Researcher: The surface this nanobody covers is a patch of strands, loops and helices, mixing hydrophobic and charged side chains, on a Myroides cAMP-binding domain of the CRP or protein kinase regulatory subunit type.

The target is: MINKELLMKYGAELVCYEKDDFVFEEGMPAEFFYQIVSGQIKLNTFEKDDKEFIYSIRTRRQSFGEPTLFLGVDYLCNAIAMEKSFLYVLPSEAFFLMLKENHHISLKVHKSVSHRLYFKGIMLPDITTQDSERRVMTLLNYLKANWASEANETKLFTVDLTRQQIGDMTGLRVETVIRTIKKLKSDNKLRIIKGKIVL

The starting binder is: QVQLQESGGGLVQAGGSLRLSCAASGSLFRILYMGWYRQAPGKQRELLASINSKGLIVYADSVKDRFTISRDNAKNTVYLQINSLKPEDTAVYYCNSYALTSKGKILSYWGQGTQVTVSS

This is the structural model for those sequences.
């Protein structure tokens, strides 16, 4: 999202995280902006009974941590490396100085945050309708749209999530996700190739 | 744990200068940033200057022409030269360090602060 030369100009550090490392924990003071060079970062919370809820899975060129910096509140979620990952890390004050001095970057960050808000807005009615096909398709279409805007590719999109992870992100039990995906496949709304969902 | 010790504060007349020092000690995996902040009564803490592990320096606009951060890596010490002081520079000045632990988390460490008071 933000060009590496600009991040380095404002003092970003390159940091390596191993699989399962916590980049930050829910409730910690929000002090850093992060952008992914490589790897995958899961943004989650653990509910009662240690049930996981996944807000998002972020990958290369995507950022995280910035909304809580704007609000001046603690991090709302855990950020966990799903594999060995390399991140640019930038202190909050340097991040805001970068935005102040680079208006076009401030607009990019604003657009990114607005896009996340828009997705939450379209997902909210789906949660209340108990329509599992709609919940699953809303998530899948959001992931494809986010992938296309970042990768600028015209190929078929392969969803790199397990059925359990889809359940954790849609609030559906995994058994419901499995039935829902079978139904969507039979309706030609998605394909399954080598066990993975393809759009 | 990192321990930070500030020194060099005090009372100074407007137009004067001070040199603040912050020595870091302890056992940590890697220090990523060291910097200076200040907090006046009733105000939020503000960044003044920081220096990252590669020596890149960032200054707040409000102090850019008057303050200079420098570092002695052999002593794990950062300095803040504060010149042309004004009464509005009166504040507690804090040293800060961000350090990476062996488990990948970045932890923040703060000194106790040193008072700078600028009289007219």
């Amino acid at each position: 999202m933000i060009n590496k030369e600009l991040l380095m100009k404002y003092g970003a550090e390159l940091v390596c995280y191993e699989k399962d490392d916590f980049v930050f924990e829910e409730g910690m003071p929000a002090e850093f902006f992060y952008q992914i060079v490589s790897g995958q970062i899961k943004l989650n919370t653990f509910e009662k009974d240690d049930k996981e809820f996944i807000y998002s899975i972020r990958t290369r060129r995507q950022s995280f941590g910035e909304p809580t910096l704007f609000l001046g509140v603690d991090y709302l979620c855990n950020a966990i490396a799903m594999e060995k990952s390399f991140l640019y890390v930038l202190p909050s004050e340097a991040f805001f100085l970068m935005l102040k001095e680079n208006h076009h970057i401030s607009l990019k960050v604003h657009k990114s945050v607005s896009h996340r808000l828009y997705f939450k807005g379209i997902m909210l009615p789906d949660i209340t309708t108990q329509d599992s096909e709609r919940r699953v398709m809303t998530l899948l279409n959001y992931l494809k749209a986010n992938w296309a805007s970042e990768a600028n590719e015209t190929k078929l999109f392969t969803v790199d999530l397990t059925r359990q992870q889809i359940g954790d992100m849609t609030g559906l039990r995994v058994e419901t996700v499995i039935r829902t995906i079978k139904k969507l496949k039979s309706d030609n709304k998605l394909r399954i190739i080598k066990g993975k969902i393809v759009l | 744990q990192v321990q930070l010790q500030e020194s060099g504060g005090g009372l100074v007349q407007a137009g004067g200068s001070l040199r603040l020092s912050c020595a870091a000690s302890g056992s940590l995996f890697r220090i990523l940033y060291m910097g200076w902040y200040r907090q006046a009564p009733g105000k939020q803490r503000e960044l003044l200057a920081s220096i990252n592990s590669k020596g890149l320096i960032v200054y707040a606009d409000s102090v850019k022409d008057r303050f200079t951060i420098s570092r002695d890596n052999a002593k794990n010490t950062v300095y803040l030269q504060i010149n042309s002081l004004k009464p509005e520079d009166t504040a507690v000045y804090y040293c800060n360090s961000y350090a990476l632990t062996s488990k990948g988390k970045i932890l923040s460490y703060w000194g106790q602060g040193t008072q700078v008071t600028v009289s007219s």

Modeller: Every structure and binding effect here is computed, not measured. Numbering is sequential along each chain, not by an antibody scheme.

Researcher: The first round combines Tyr33→Phe, Tyr98→Phe and Lys103→Ser. Binder Tyr33, in CDR1, hydrogen-bonds to the target backbone at Gly11, Glu13 and Val89. In CDR3, Tyr98 rests on target Glu31, Phe32 and Pro91, while Lys103 grazes Asp21. Briefly, the effect on binding?

Modeller: A predicted improvement, making this the parent sequence. Phe33 gives up the hydrogen bonds but lies against target Glu13, Phe32, Val89 and Pro91. Phe98 loses Pro91, and Ser103 stays peripheral. The largely hydrophobic patch may suit a plain ring at 33, but no substitution can take sole credit.

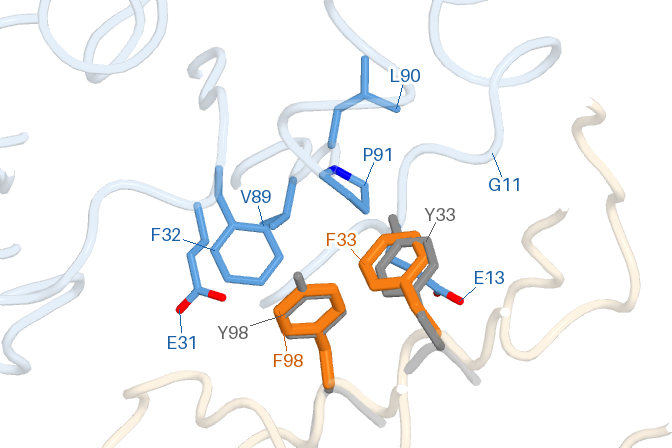
Tyr33→Phe and Tyr98→Phe near target Glu13, Glu31, Phe32 and Pro91, with old side chains gray, new ones orange and target residues blue. Dashes in these pictures mark polar contacts in a single prediction; the discussion ignores those that don't recur across predictions.

Researcher: Binder Ser108, in CDR3, hydrogen-bonds to target Glu31. Does Ser108→Leu strengthen binding?

Modeller: No, predicted binding gets far weaker, with no reliable pose. Leucine cannot donate that bond and may crowd the carboxylate.

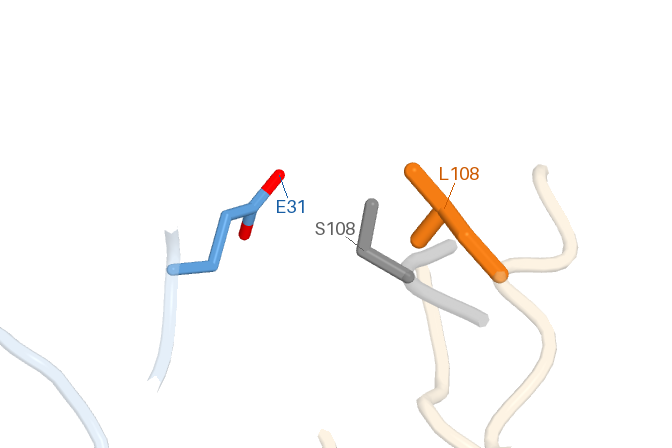
Ser108→Leu beside target Glu31.

Researcher: Binder Leu56, in CDR2, touches target Gly11, and Phe98 touches Glu31 and Phe32. Lys105, in CDR3, lies along Phe22 and Met28 and forms a salt bridge with Glu25. Verdict on Leu56→Phe, Phe98→Leu and Lys105→Arg?

Modeller: Strongly detrimental in the prediction. Phe56 shifts to target Met8, Leu98 trades Glu31 for Pro91, and Arg105 keeps the salt bridge but leaves Phe22. Lost packing may matter, though this round cannot separate the causes.

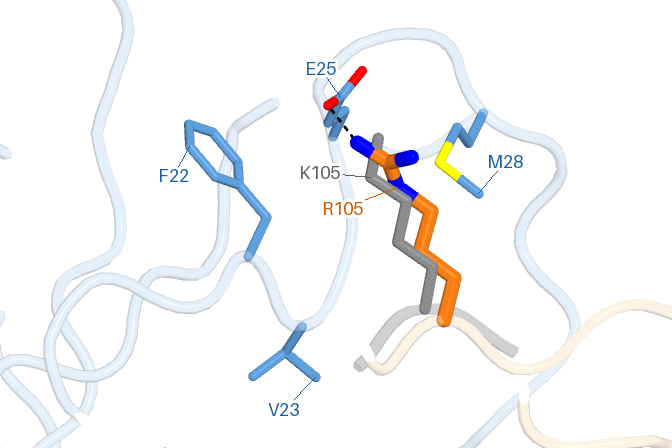
Lys105→Arg with target Phe22, Glu25 and Met28.

Researcher: Binder Ala99, in CDR3, has no lasting contact, and Lys105 still pairs with target Glu25. I wonder whether Ala99→Asp with Lys105→Leu weakens binding.

Modeller: Not weaker but stronger, as modelled, so both enter the parent sequence. Leu105 nestles against target Phe22, Phe24, Glu25 and Met28, while Asp99 makes no consistent contact. Binder Phe98 regains Pro91, and Ile106 loses Val89. Hydrophobic packing plausibly outweighs the salt bridge, although Asp99 could contribute indirectly.

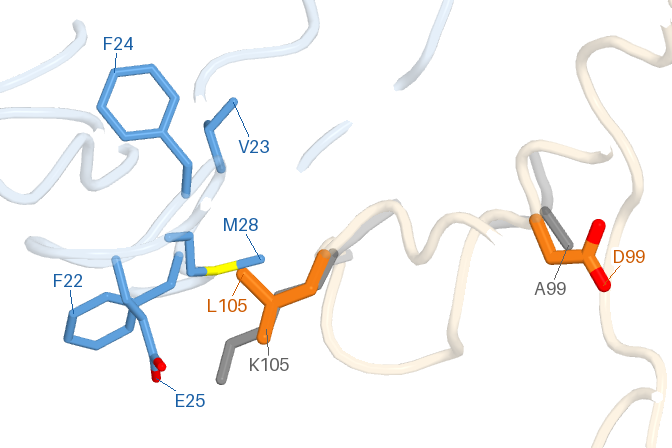
Lys105→Leu and Ala99→Asp with target Phe22, Phe24, Glu25 and Met28.

Researcher: Binder Arg30, in CDR1, now only brushes target Glu13 and Leu14, as Leu56 does Met8 through Gly11. Do Arg30→Ile and Leu56→Trp make a weaker binder?

Modeller: No, predicted binding is about unchanged, and the parent sequence stays. Ile30 has no stable contact, Trp56 leans on target Met8 and Lys9, and binder Ser108 loses its bond to Glu31. Gains and losses may cancel.

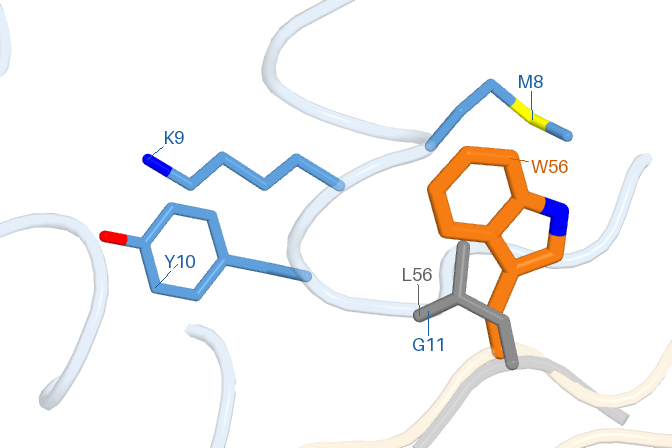
Leu56→Trp beside target Met8 through Gly11.

Researcher: Binder Phe98 sits on target Glu31, Phe32 and Pro91. Briefly, Phe98→Leu alone?

Modeller: It greatly impairs predicted binding. Leu98 keeps Phe32 and Pro91 but misses Glu31. Binder Phe33 also loses target Phe32, and new contacts from Leu56 and Ile106 do not compensate. A broad, flat ring probably fits here better than a branched chain.

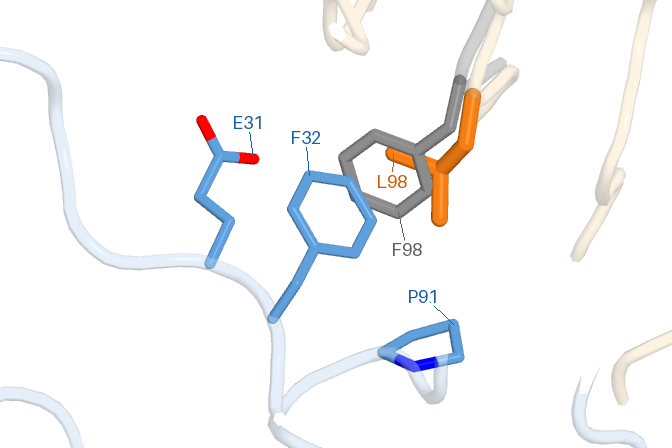
Phe98→Leu with target Glu31, Phe32 and Pro91.

Researcher: Binder Leu32, in CDR1, covers target Glu13 and Val15. Asn52, in CDR2, touches Glu13 and hydrogen-bonds to the Gly11 backbone. Do Leu32→Phe and Asn52→Asp strengthen binding?

Modeller: No, it is predicted to be much weaker, and the binder's placement becomes uncertain. Aspartate lacks the amide donor and brings negative charge near target Glu13, while Phe32 on the binder may be too bulky. Either could be responsible.

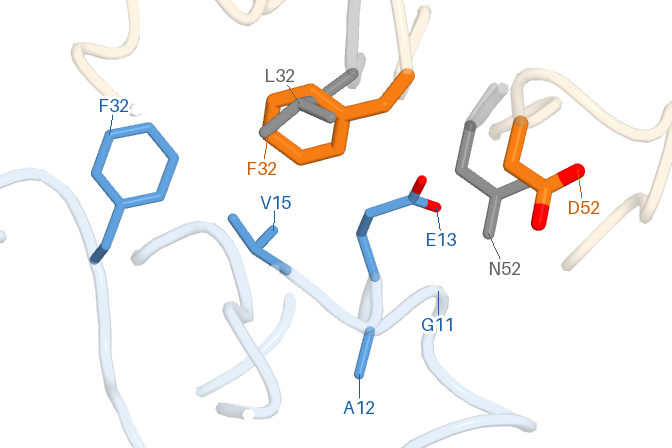
Asn52→Asp and Leu32→Phe near target Gly11, Glu13 and Val15.

Researcher: With binder Asn52 bonded to target Gly11 and Leu56 skimming Met8 through Gly11, what is the verdict on Asn52→Tyr plus Leu56→Tyr?

Modeller: Severely detrimental by computation, with no dependable pose. Since tryptophan is tolerated at 56, the likelier cause is a large ring replacing the compact amide at 52.

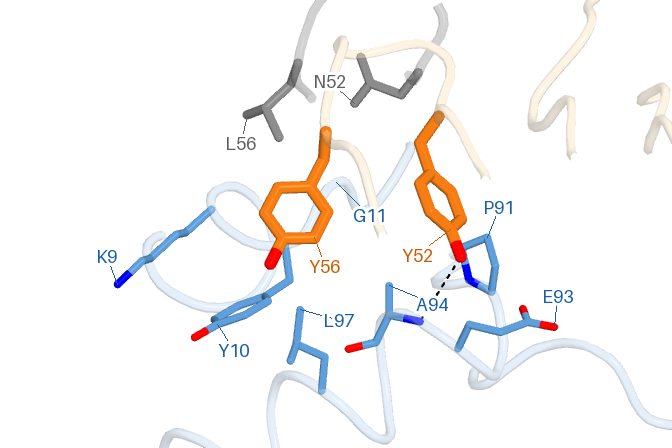
Asn52→Tyr and Leu56→Tyr near target Tyr10, Gly11 and Pro91.

Researcher: Binder Leu56 still makes only glancing contact with that stretch. Might Leu56→Val weaken binding?

Modeller: It is predicted to be stronger, in fact, and joins the parent sequence. Val56 settles on target Gly11. Binder Arg30 gains a hydrogen bond to the Leu14 backbone and Asp61 a salt bridge with Lys100, while Phe98 loses Pro91 and Ser108 its Glu31 bond. Valine may let the binder seat a little differently, though tryptophan's tolerance argues against a simple size rule.

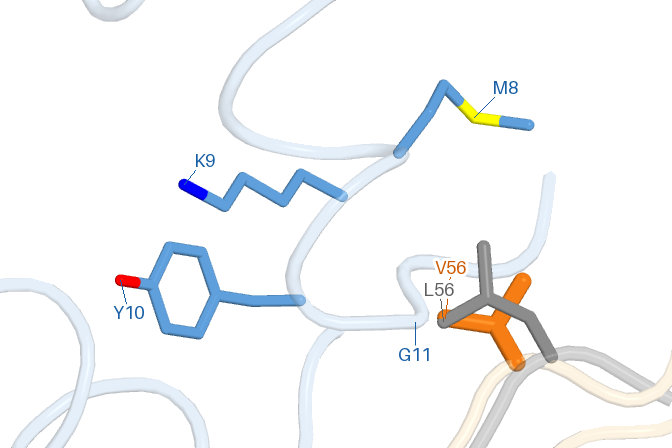
Leu56→Val beside target Met8 through Gly11.

Researcher: Binder Arg30 now forms a salt bridge with target Glu13 as well as bonding to Leu14, and Phe33 contacts Glu13, Phe32, Val89 and Pro91. Do Arg30→His and Phe33→Leu make a weaker binder?

Modeller: Yes, far weaker in the model. His30 keeps just a hydrogen bond to target Glu13, Leu33 retains only Pro91, and binder Asn52 no longer presses against Gly11. An earlier round tolerates losing Arg30, so I suspect the missing ring more, without being able to isolate it.

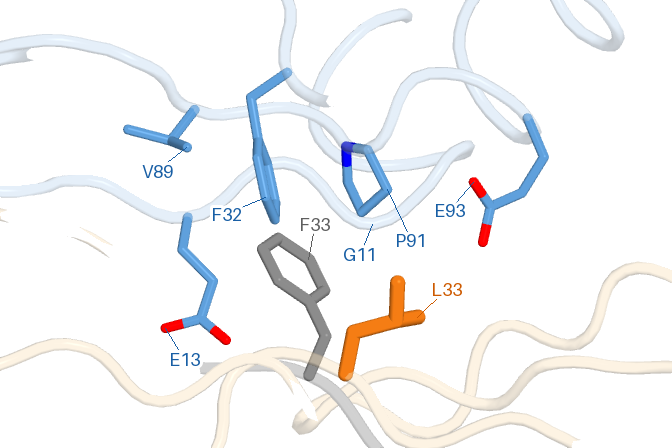
Phe33→Leu with target Glu13, Phe32, Val89 and Pro91.

Researcher: Binder Val58, in CDR2, rests on target Tyr10, and Phe98 on Glu31 and Phe32. Briefly, Val58→Pro with Phe98→Pro?

Modeller: They impair predicted binding. Pro58 keeps target Tyr10, and Pro98 holds only Phe32, though binder Ser108 recovers its Glu31 bond. Losing the ring at 98 probably costs packing, and either proline could strain the backbone.

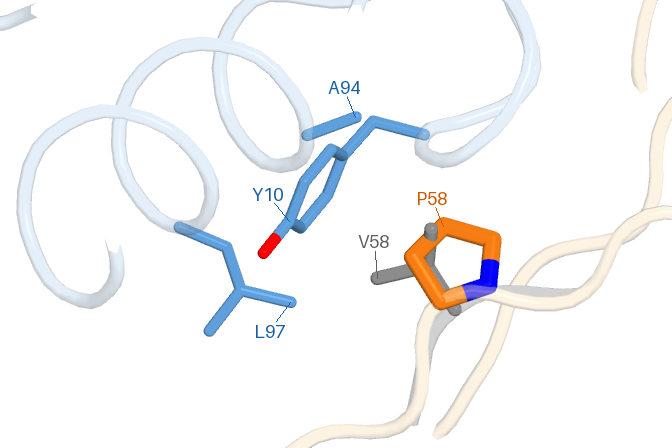
Val58→Pro near target Tyr10, Ala94 and Leu97.

Researcher: Binder Arg30 engages target Glu13 and Leu14, Leu32 covers Glu13 and Val15, and Phe98 meets Glu31 and Phe32. Do Arg30→Ile, Leu32→Phe and Phe98→Asp strengthen binding?

Modeller: No, expected binding falls sharply, and no trustworthy pose emerges. Asp98 would replace a ring with negative charge beside target Glu31, a plausible cause, but the CDR1 substitutions may share the blame.

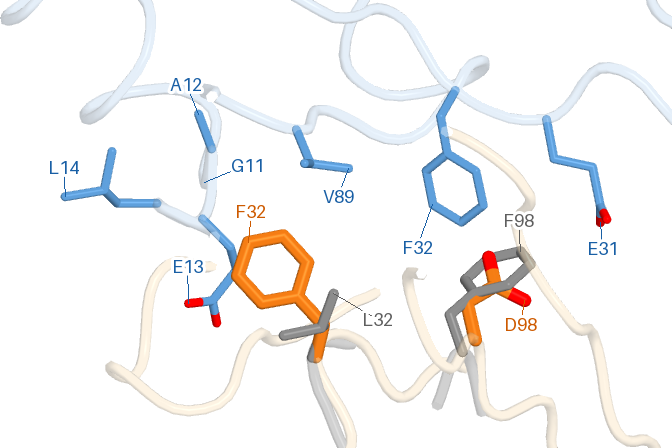
Leu32→Phe and Phe98→Asp laid onto the parent's pose, near target Glu13, Glu31 and Phe32.

Researcher: Binder Leu28, in CDR1, has no regular contact, Phe98 lies on target Glu31 and Phe32, and the Gly104 backbone, in CDR3, hydrogen-bonds to Tyr17. Verdict on Leu28→Ile, Phe98→Tyr and Gly104→Arg?

Modeller: Neutral in the prediction, so none is kept. Ile28 stays unengaged, while Tyr98 adds a hydrogen bond to target Glu31 and reaches Pro91. Arg104 exchanges the backbone bond for contact with Tyr17 and Asp21, and binder Ile106 regains Val89. This fits position 98 accepting either aromatic ring.

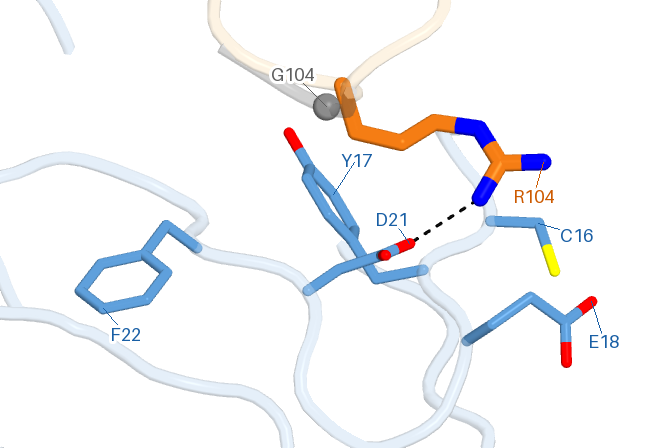
Gly104→Arg near target Tyr17, Asp21 and Phe22.

Researcher: Binder Asn52 fits against target Gly11 and Glu13, bonding to the Gly11 backbone. I wonder whether Asn52→Leu alone weakens binding.

Modeller: Yes, the model gives a much weaker binder with no settled pose. Leucine is similar in size but cannot make that hydrogen bond, which suggests the amide itself matters.

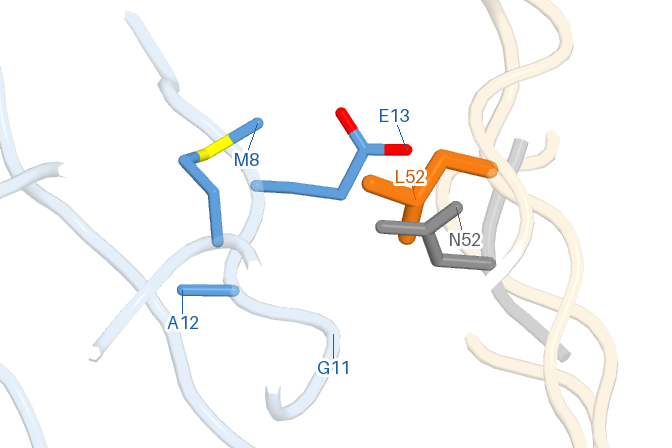
Asn52→Leu near target Gly11, Ala12 and Glu13.

Researcher: Starting from the same contacts with target Gly11 and Glu13, does Asn52→Lys make a weaker binder?

Modeller: Yes, predicted binding is far weaker, and the pose is again uncertain. Lysine could in principle pair with target Glu13, but it is probably too long to reproduce asparagine's close fit to the backbone.

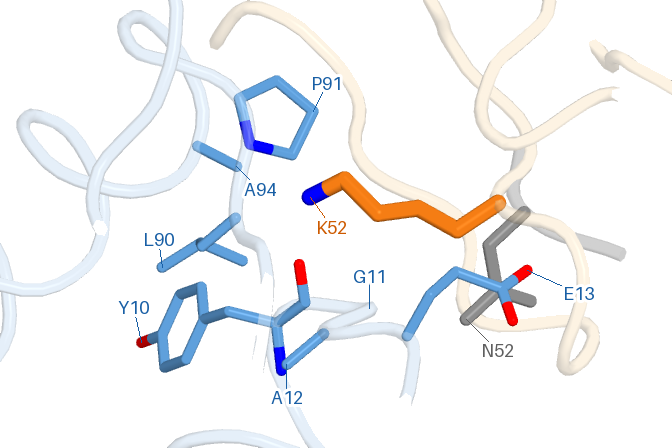
Asn52→Lys laid onto the parent's pose, near target Gly11, Ala12 and Glu13.

Researcher: Which design comes out best overall?

Modeller: The parent sequence from round nine, carrying Tyr33→Phe, Leu56→Val, Tyr98→Phe, Ala99→Asp, Lys103→Ser and Lys105→Leu. It is predicted to bind far better than the start, with a confidently modelled interface.

Its sequence is: QVQLQESGGGLVQAGGSLRLSCAASGSLFRILFMGWYRQAPGKQRELLASINSKGVIVYADSVKDRFTISRDNAKNTVYLQINSLKPEDTAVYYCNSFDLTSSGLILSYWGQGTQVTVSS

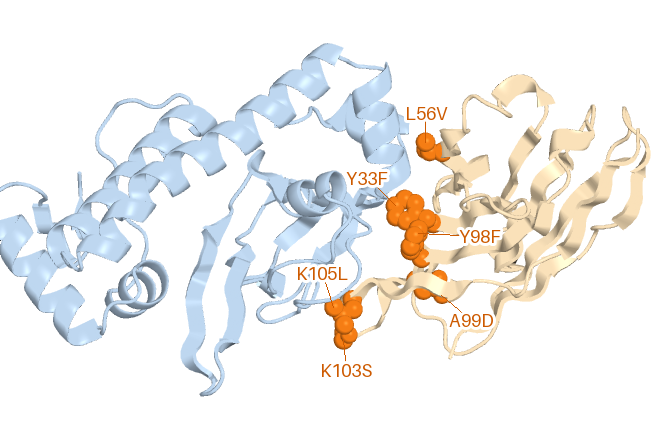
The whole final complex, with the target pale blue, the binder pale orange and side chains that differ from the start as orange spheres.

Researcher: What does this target want from a binder?

Modeller: The predictions favor aromatic rings at binder positions 33 and 98, around target Phe32, and asparagine at 52 against the Gly11 backbone. They favor valine at 56 and, with less certain individual credit, leucine at 105 against target Phe22, Phe24 and Met28. Binder Arg30 and Ser53 supply polar partners for target Glu13, and Tyr37 does so for Glu93.

They disfavor replacing Asn52, removing either ring, or putting leucine at 108, where serine is tolerated even when its Glu31 bond lapses. Phenylalanine at binder 32 and aspartate near the target's glutamates also look risky, though both appear only in combinations.